Replacing residues in an antibody against a SarA/Rot family regulator

The starting design is an antibody Fv that sits against a transcriptional regulator of the SarA/Rot family from Staphylococcus. All structures and changes in binding described here come from computation, not from experiment.

Target: VKKFFRDTKKKFNLNYEEIYILNHILRSESNEISSKEIAKCSEFKPYYLTKALQKLEELELVSKKRSLEDERTVIVIVTDSQKANIHKLISELEEYIKN

Starting design: VH: EVQLVESGGGLVQPGGSLRLSCAASGFTFSKYYMNWVRQAPGKGLEWVGEIQPKKRSYTTHYAESVKGRFTISRDDSKNSLYLQMNSLKTEDTAVYYCARDAWTTTTGGYYYNAVGPWGQGTTVTVSS VL: DIVMTQTPLSLSVTPGQPASISCKSSQSLLLDLGYTYLNWVLQKPGQSPQRLIYEVSNRVSGVPDRFSGSGSGTDFTLKISRVEAEDVGVYYCMQDIEFWTFGQGTKLEIK

Antibody residues are marked HC (heavy chain) or LC (light chain) and numbered sequentially along each chain; unmarked residues belong to the target.

CDR-L1 makes the broadest contact. LC Leu33 lies among helical residues from Ser35 to Leu49, LC Asp32 forms a salt bridge with Lys64, and the backbone of LC Gly34 hydrogen-bonds to Arg72. In CDR-L3, LC Glu98 meets Tyr47. The heavy chain covers Glu43 through Pro46 with HC Trp103 and makes polar contacts with Glu17, Glu43, Lys45 and Tyr48. This design is the first baseline, meaning the best design so far, against which each step is judged.

1. What does HC K55S do in CDR-H2? Prediction: the modelled interaction stays about the same. HC Lys55 forms a salt bridge with Glu43 in a target loop, and the small, neutral serine hydrogen-bonds to the same residue. A polar contact appears to serve as well as a charged one here. The baseline keeps lysine.

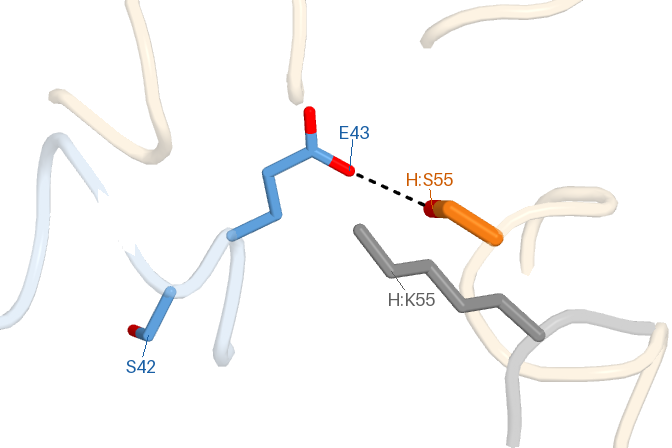
HC K55S beside Ser42 and Glu43, with the old side chain gray, the new one orange and target residues blue. In every panel, a dashed line is a polar contact in that particular model; a bond that most other predictions lack is treated as absent in the text.

2. How does LC E98Y fare in CDR-L3? Prediction: the replacement is computed to be roughly neutral. The glutamate rests against Tyr47 and hydrogen-bonds to it. Tyrosine gives up that bond but touches both Tyr47 and Tyr48, while HC Tyr110 gains contact with Lys36. The added packing may simply offset the lost bond, and the replacement is not kept.

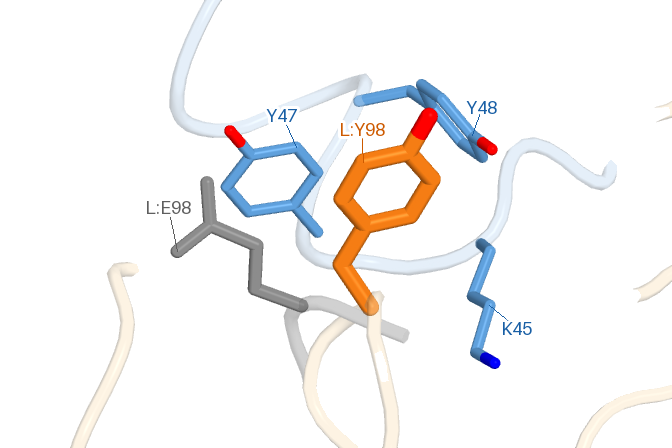
LC E98Y near Lys45, Tyr47 and Tyr48, with the old binder laid onto the new pose.

3. What happens next door with LC I97A? Prediction: the modelled interaction gets much stronger. Isoleucine and alanine both only graze Tyr47, so direct contact does not explain the gain. The new contacts are in CDR-L1: LC Leu30 meets Arg66, and backbone hydrogen bonds link LC Leu31 to Arg66 and LC Asp32 to Thr50. Removing a branched side chain may let that loop settle closer. LC I97A enters the baseline.

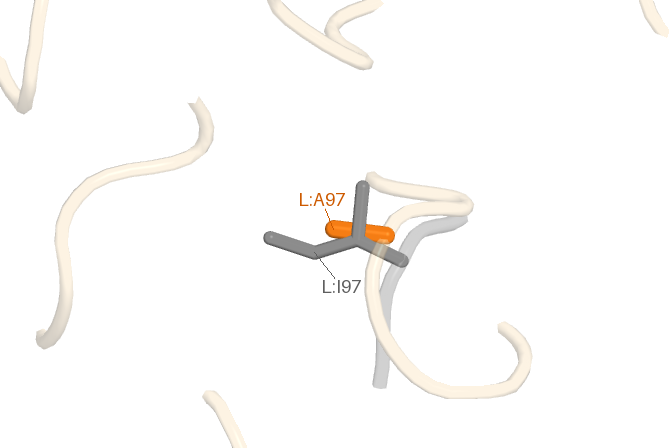
Close-up of LC I97A, with no target residue near enough to be drawn.

4. What follows from reversing a charge with LC E98K? Prediction: this is computed to be strongly unfavorable. In the current baseline, LC Glu98 forms a salt bridge with Lys51. Lysine still touches Tyr47 but loses that bridge, and its positive charge probably repels Lys51. LC Leu30 and LC Leu31 also let go of Arg66, and LC Phe99 leaves Tyr47. Glutamate stays.

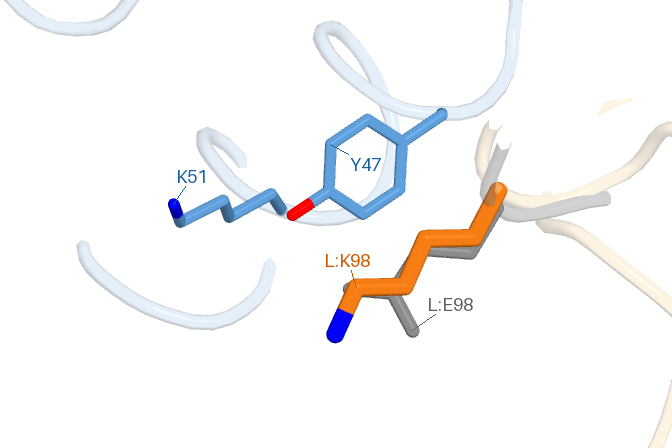
LC E98K with target residues Tyr47 and Lys51.

5. How does CDR-L1 respond to LC L33N? Prediction: the modelled interaction gets weaker. Leucine lies against Ser35, Lys36, Ala39, Pro46 and Leu49, with a backbone hydrogen bond to Thr73. Asparagine retains only Pro46, and the loop's contacts with Arg66 through LC Leu30 and LC Leu31 disappear. A polar amide seems poorly matched to this largely nonpolar patch, so the baseline is unchanged.

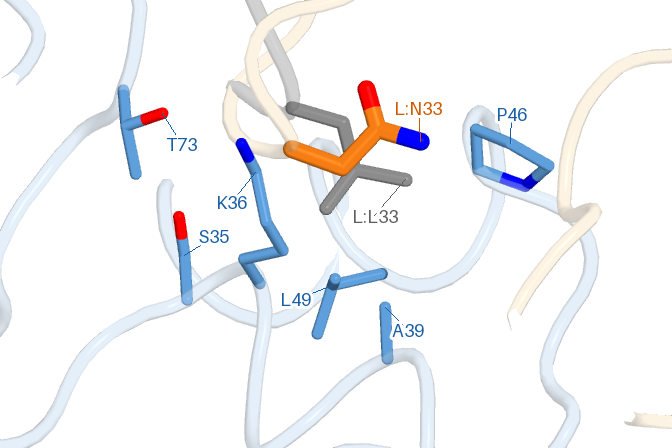
LC L33N among Ser35, Lys36, Ala39, Pro46, Leu49 and Thr73.

6. What is the effect of HC Q52R in CDR-H2? Prediction: the replacement is computed to be highly unfavorable. Glutamine hydrogen-bonds to Tyr48, but the arginine variant cannot be placed reliably on the target, so its contacts are unknown. A long, positively charged side chain may be hard to accommodate here. Glutamine remains.

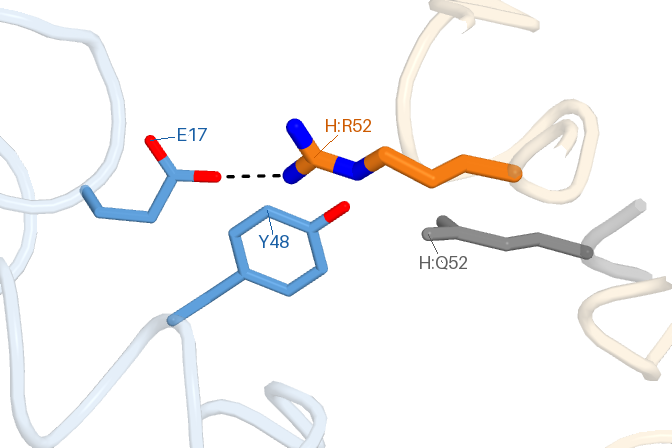
HC Q52R shown with Glu17 and Tyr48.

7. What comes of exchanging a ring for an acid with HC Y33D? Prediction: the modelled interaction gets stronger. This CDR-H1 tyrosine leans on Lys45 in a target loop; aspartate preserves the contact and adds a salt bridge. That pairing apparently outweighs the losses elsewhere: HC Lys55 packing with Glu43, HC Arg56 packing with Phe44, and the bridge from LC Glu98 to Lys51. HC Y33D joins LC I97A in the baseline.

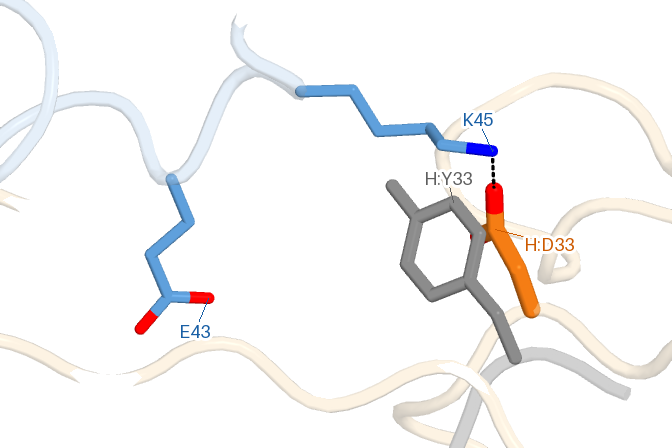
HC Y33D beside Glu43 and Lys45.

8. What does lengthening a CDR-L1 acid with LC D32E do? Prediction: a much weaker modelled interaction results. Like aspartate, glutamate bridges to Lys64, touches Thr50, Leu53 and Val74, and has backbone hydrogen bonds with Ser35 and Val74. However, its bond to Thr50 no longer involves backbone, and LC Leu30 and LC Leu31 lose Arg66, although LC Phe99 gains Tyr47. The extra methylene may nudge the loop out of position. Aspartate is retained.

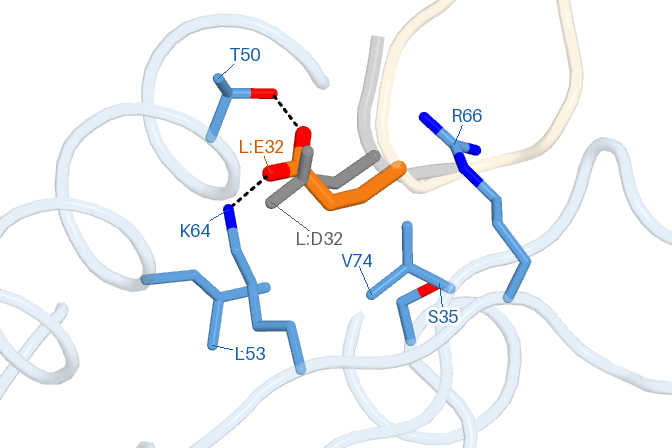
LC D32E surrounded by Ser35, Thr50, Leu53, Lys64, Arg66 and Val74.

9. How does LC L33V compare with the baseline? Prediction: computed binding is essentially unchanged. The shorter valine loses Lys36 but keeps leucine's contacts with Ser35, Ala39, Pro46 and Leu49. Meanwhile, HC Tyr110 picks up Lys36 and LC Asp32 settles against Lys64. Set beside asparagine, valine suggests that covering this patch with nonpolar surface matters more than exact shape. It is not carried forward.

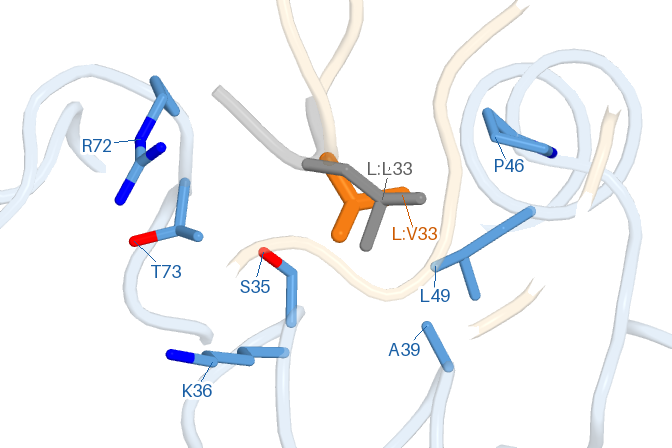
LC L33V with nearby Ser35, Lys36, Ala39, Pro46 and Leu49.

10. What happens when LC G34N adds a side chain to CDR-L1? Prediction: it is computed to be very unfavorable. Glycine makes a backbone hydrogen bond with Arg72 in a target loop. The variant yields no trustworthy arrangement, so any explanation is tentative: the site may lack room, or the antibody loop may need backbone angles that glycine adopts most easily. The baseline keeps glycine.

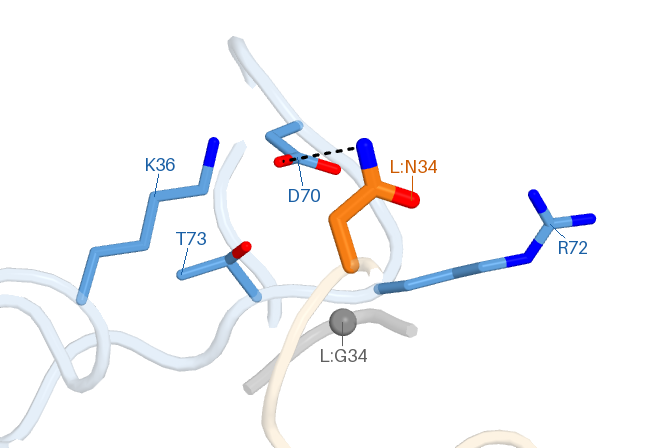
LC G34N near Lys36, Asp70, Arg72 and Thr73.

11. What does a nonpolar side chain do in HC Q52I? Prediction: the modelled interaction holds roughly steady. Glutamine both touches and hydrogen-bonds to Tyr48, whereas isoleucine hardly reaches it. The bond therefore looks dispensable, which suggests that arginine's penalty in step 6 comes from its size or charge. The baseline does not change.

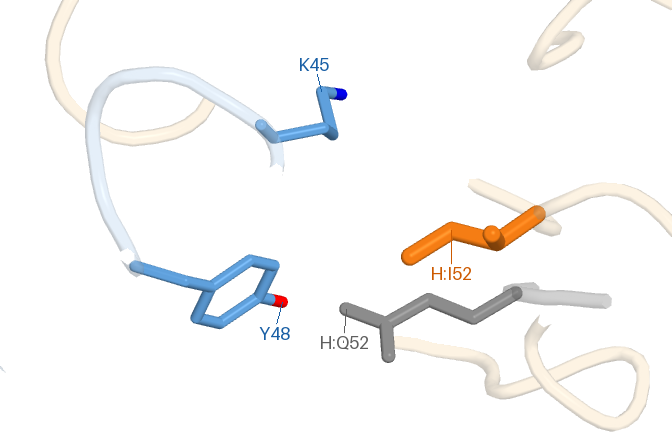
HC Q52I alongside Lys45 and Tyr48.

12. How does removing a CDR-H2 charge with HC E50Q play out? Prediction: the modelled interaction gets far weaker. In this baseline, HC Glu50 forms a salt bridge with Lys45. Glutamine is similar in size but finds no lasting target contact, pointing to the charge as the likely cause. LC Leu30 also loses Arg66, and LC Leu33 loses Lys36. The replacement is dropped.

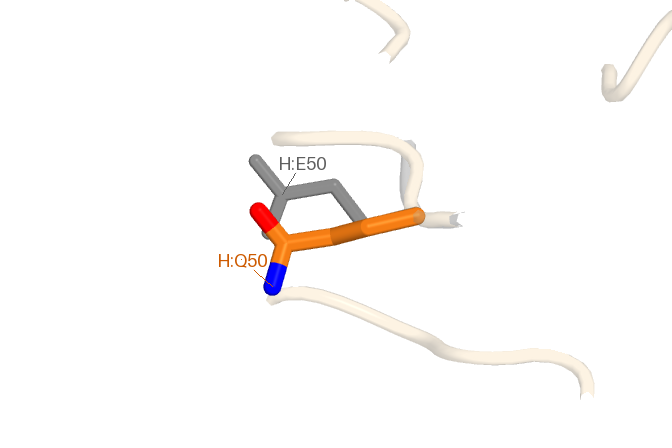
HC E50Q with the old binder laid onto the new pose and no target residue close enough to be drawn.

13. What about exchanging acid for amide in LC D32N? Prediction: the exchange is computed to be strongly unfavorable. Asparagine keeps the backbone hydrogen bonds with Ser35 and Val74, but loses the one with Thr50, the contact with Leu53 and the salt bridge to Lys64 on a target strand. Aspartate's size without its charge appears insufficient, and aspartate stays.

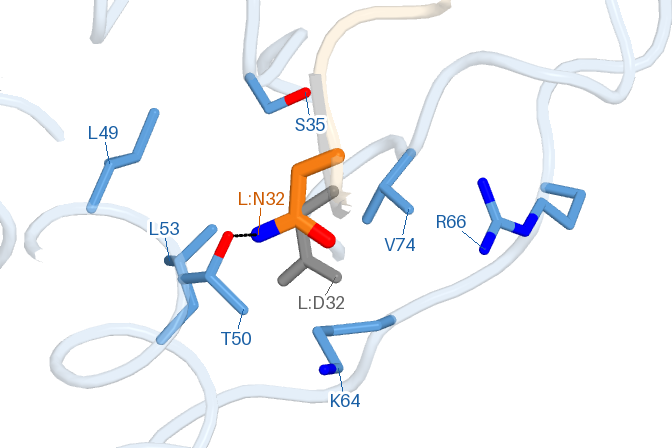
LC D32N among Ser35, Thr50, Leu53, Lys64, Arg66 and Val74.

14. How does the same site take the hydrophobic LC D32I? Prediction: the modelled interaction becomes much weaker. Isoleucine adds packing with Ser35 and Leu49 to that with Thr50, Leu53 and Val74, but forfeits the Lys64 bridge and the Thr50 hydrogen bond. Elsewhere, HC Arg56 trades Glu17 for Ser42 and Phe44. Broader packing seems unable to replace the polar contacts, so the baseline stands.

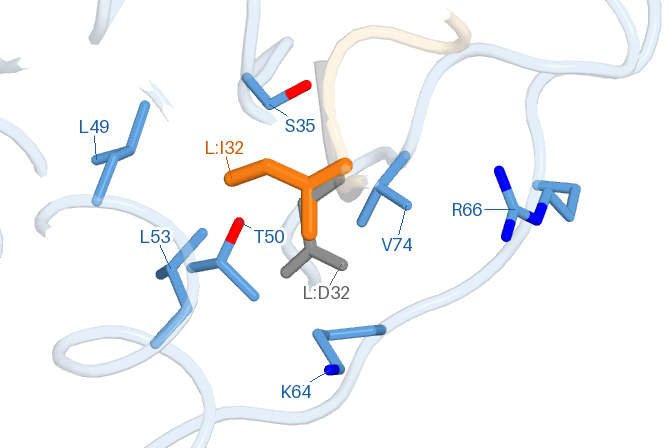
LC D32I with Ser35, Leu49, Thr50, Leu53, Lys64 and Val74.

15. What does a large aromatic group do in LC G34W? Prediction: the computed effect is highly unfavorable. The model cannot settle on a dependable complex, leaving the fate of glycine's backbone bond to Arg72 unknown. Since the very different asparagine and tryptophan both fare badly, glycine's smallness or flexibility is probably what counts. It is kept.

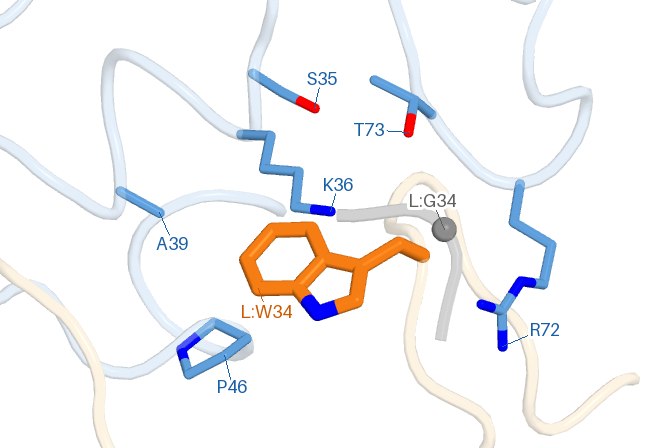
LC G34W near Ser35, Lys36, Ala39, Pro46, Arg72 and Thr73.

16. What does a ring do one position earlier, in LC L33Y? Prediction: the replacement is computed to be favorable. Tyrosine keeps leucine's contacts with Ser35, Lys36, Ala39 and Pro46, and exchanges Leu49 for Thr73. LC Leu31 now touches Tyr47, while LC Asp32 lies against Lys64 and adds a salt bridge to Arg66. The ring may seat CDR-L1 well enough to outweigh the lost bonds from HC Glu50 to Lys45, HC Gln52 to Tyr48 and HC Arg56 to Glu17. LC L33Y enters the baseline.

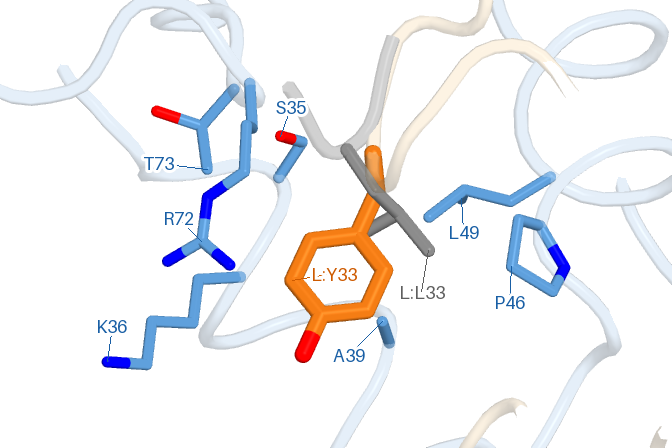
LC L33Y among Ser35, Lys36, Ala39, Pro46, Leu49 and Thr73.

The best design overall is HC Y33D + LC L33Y + LC I97A. Its modelled interaction is much stronger than that of the starting design, and its interface is predicted with confidence.

Final design: VH: EVQLVESGGGLVQPGGSLRLSCAASGFTFSKYDMNWVRQAPGKGLEWVGEIQPKKRSYTTHYAESVKGRFTISRDDSKNSLYLQMNSLKTEDTAVYYCARDAWTTTTGGYYYNAVGPWGQGTTVTVSS VL: DIVMTQTPLSLSVTPGQPASISCKSSQSLLLDYGYTYLNWVLQKPGQSPQRLIYEVSNRVSGVPDRFSGSGSGTDFTLKISRVEAEDVGVYYCMQDAEFWTFGQGTKLEIK

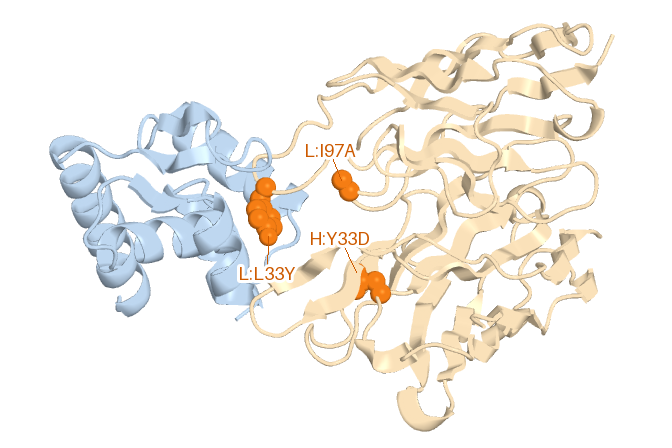
The whole final complex, with the target pale blue, the binder pale orange and side chains that differ from the start as orange spheres.

For this target, the predictions favor a closely fitted CDR-L1. LC Asp32 supplies a short acid for Lys64 and Arg66, and LC Gly34 brings bare backbone to Arg72. Between them, LC position 33 needs nonpolar surface to cover Ala39 and Pro46: tyrosine does best, with leucine and valine about equal behind it. In CDR-L3, alanine is preferred to isoleucine at LC position 97, and either glutamate or tyrosine suits LC position 98 beside Tyr47.

On the heavy chain, the predictions favor acids near Lys45, where HC Trp103 also lies. These are HC Asp33 and HC Glu50, although the latter's salt bridge is absent from the final model. HC Gln52 tolerates isoleucine, and HC Lys55 tolerates serine. The changes to avoid are lengthening or neutralizing LC Asp32, neutralizing HC Glu50, adding bulk at LC Gly34, placing a small polar amide at LC position 33, and introducing a long, positive side chain at LC position 98 or HC position 52.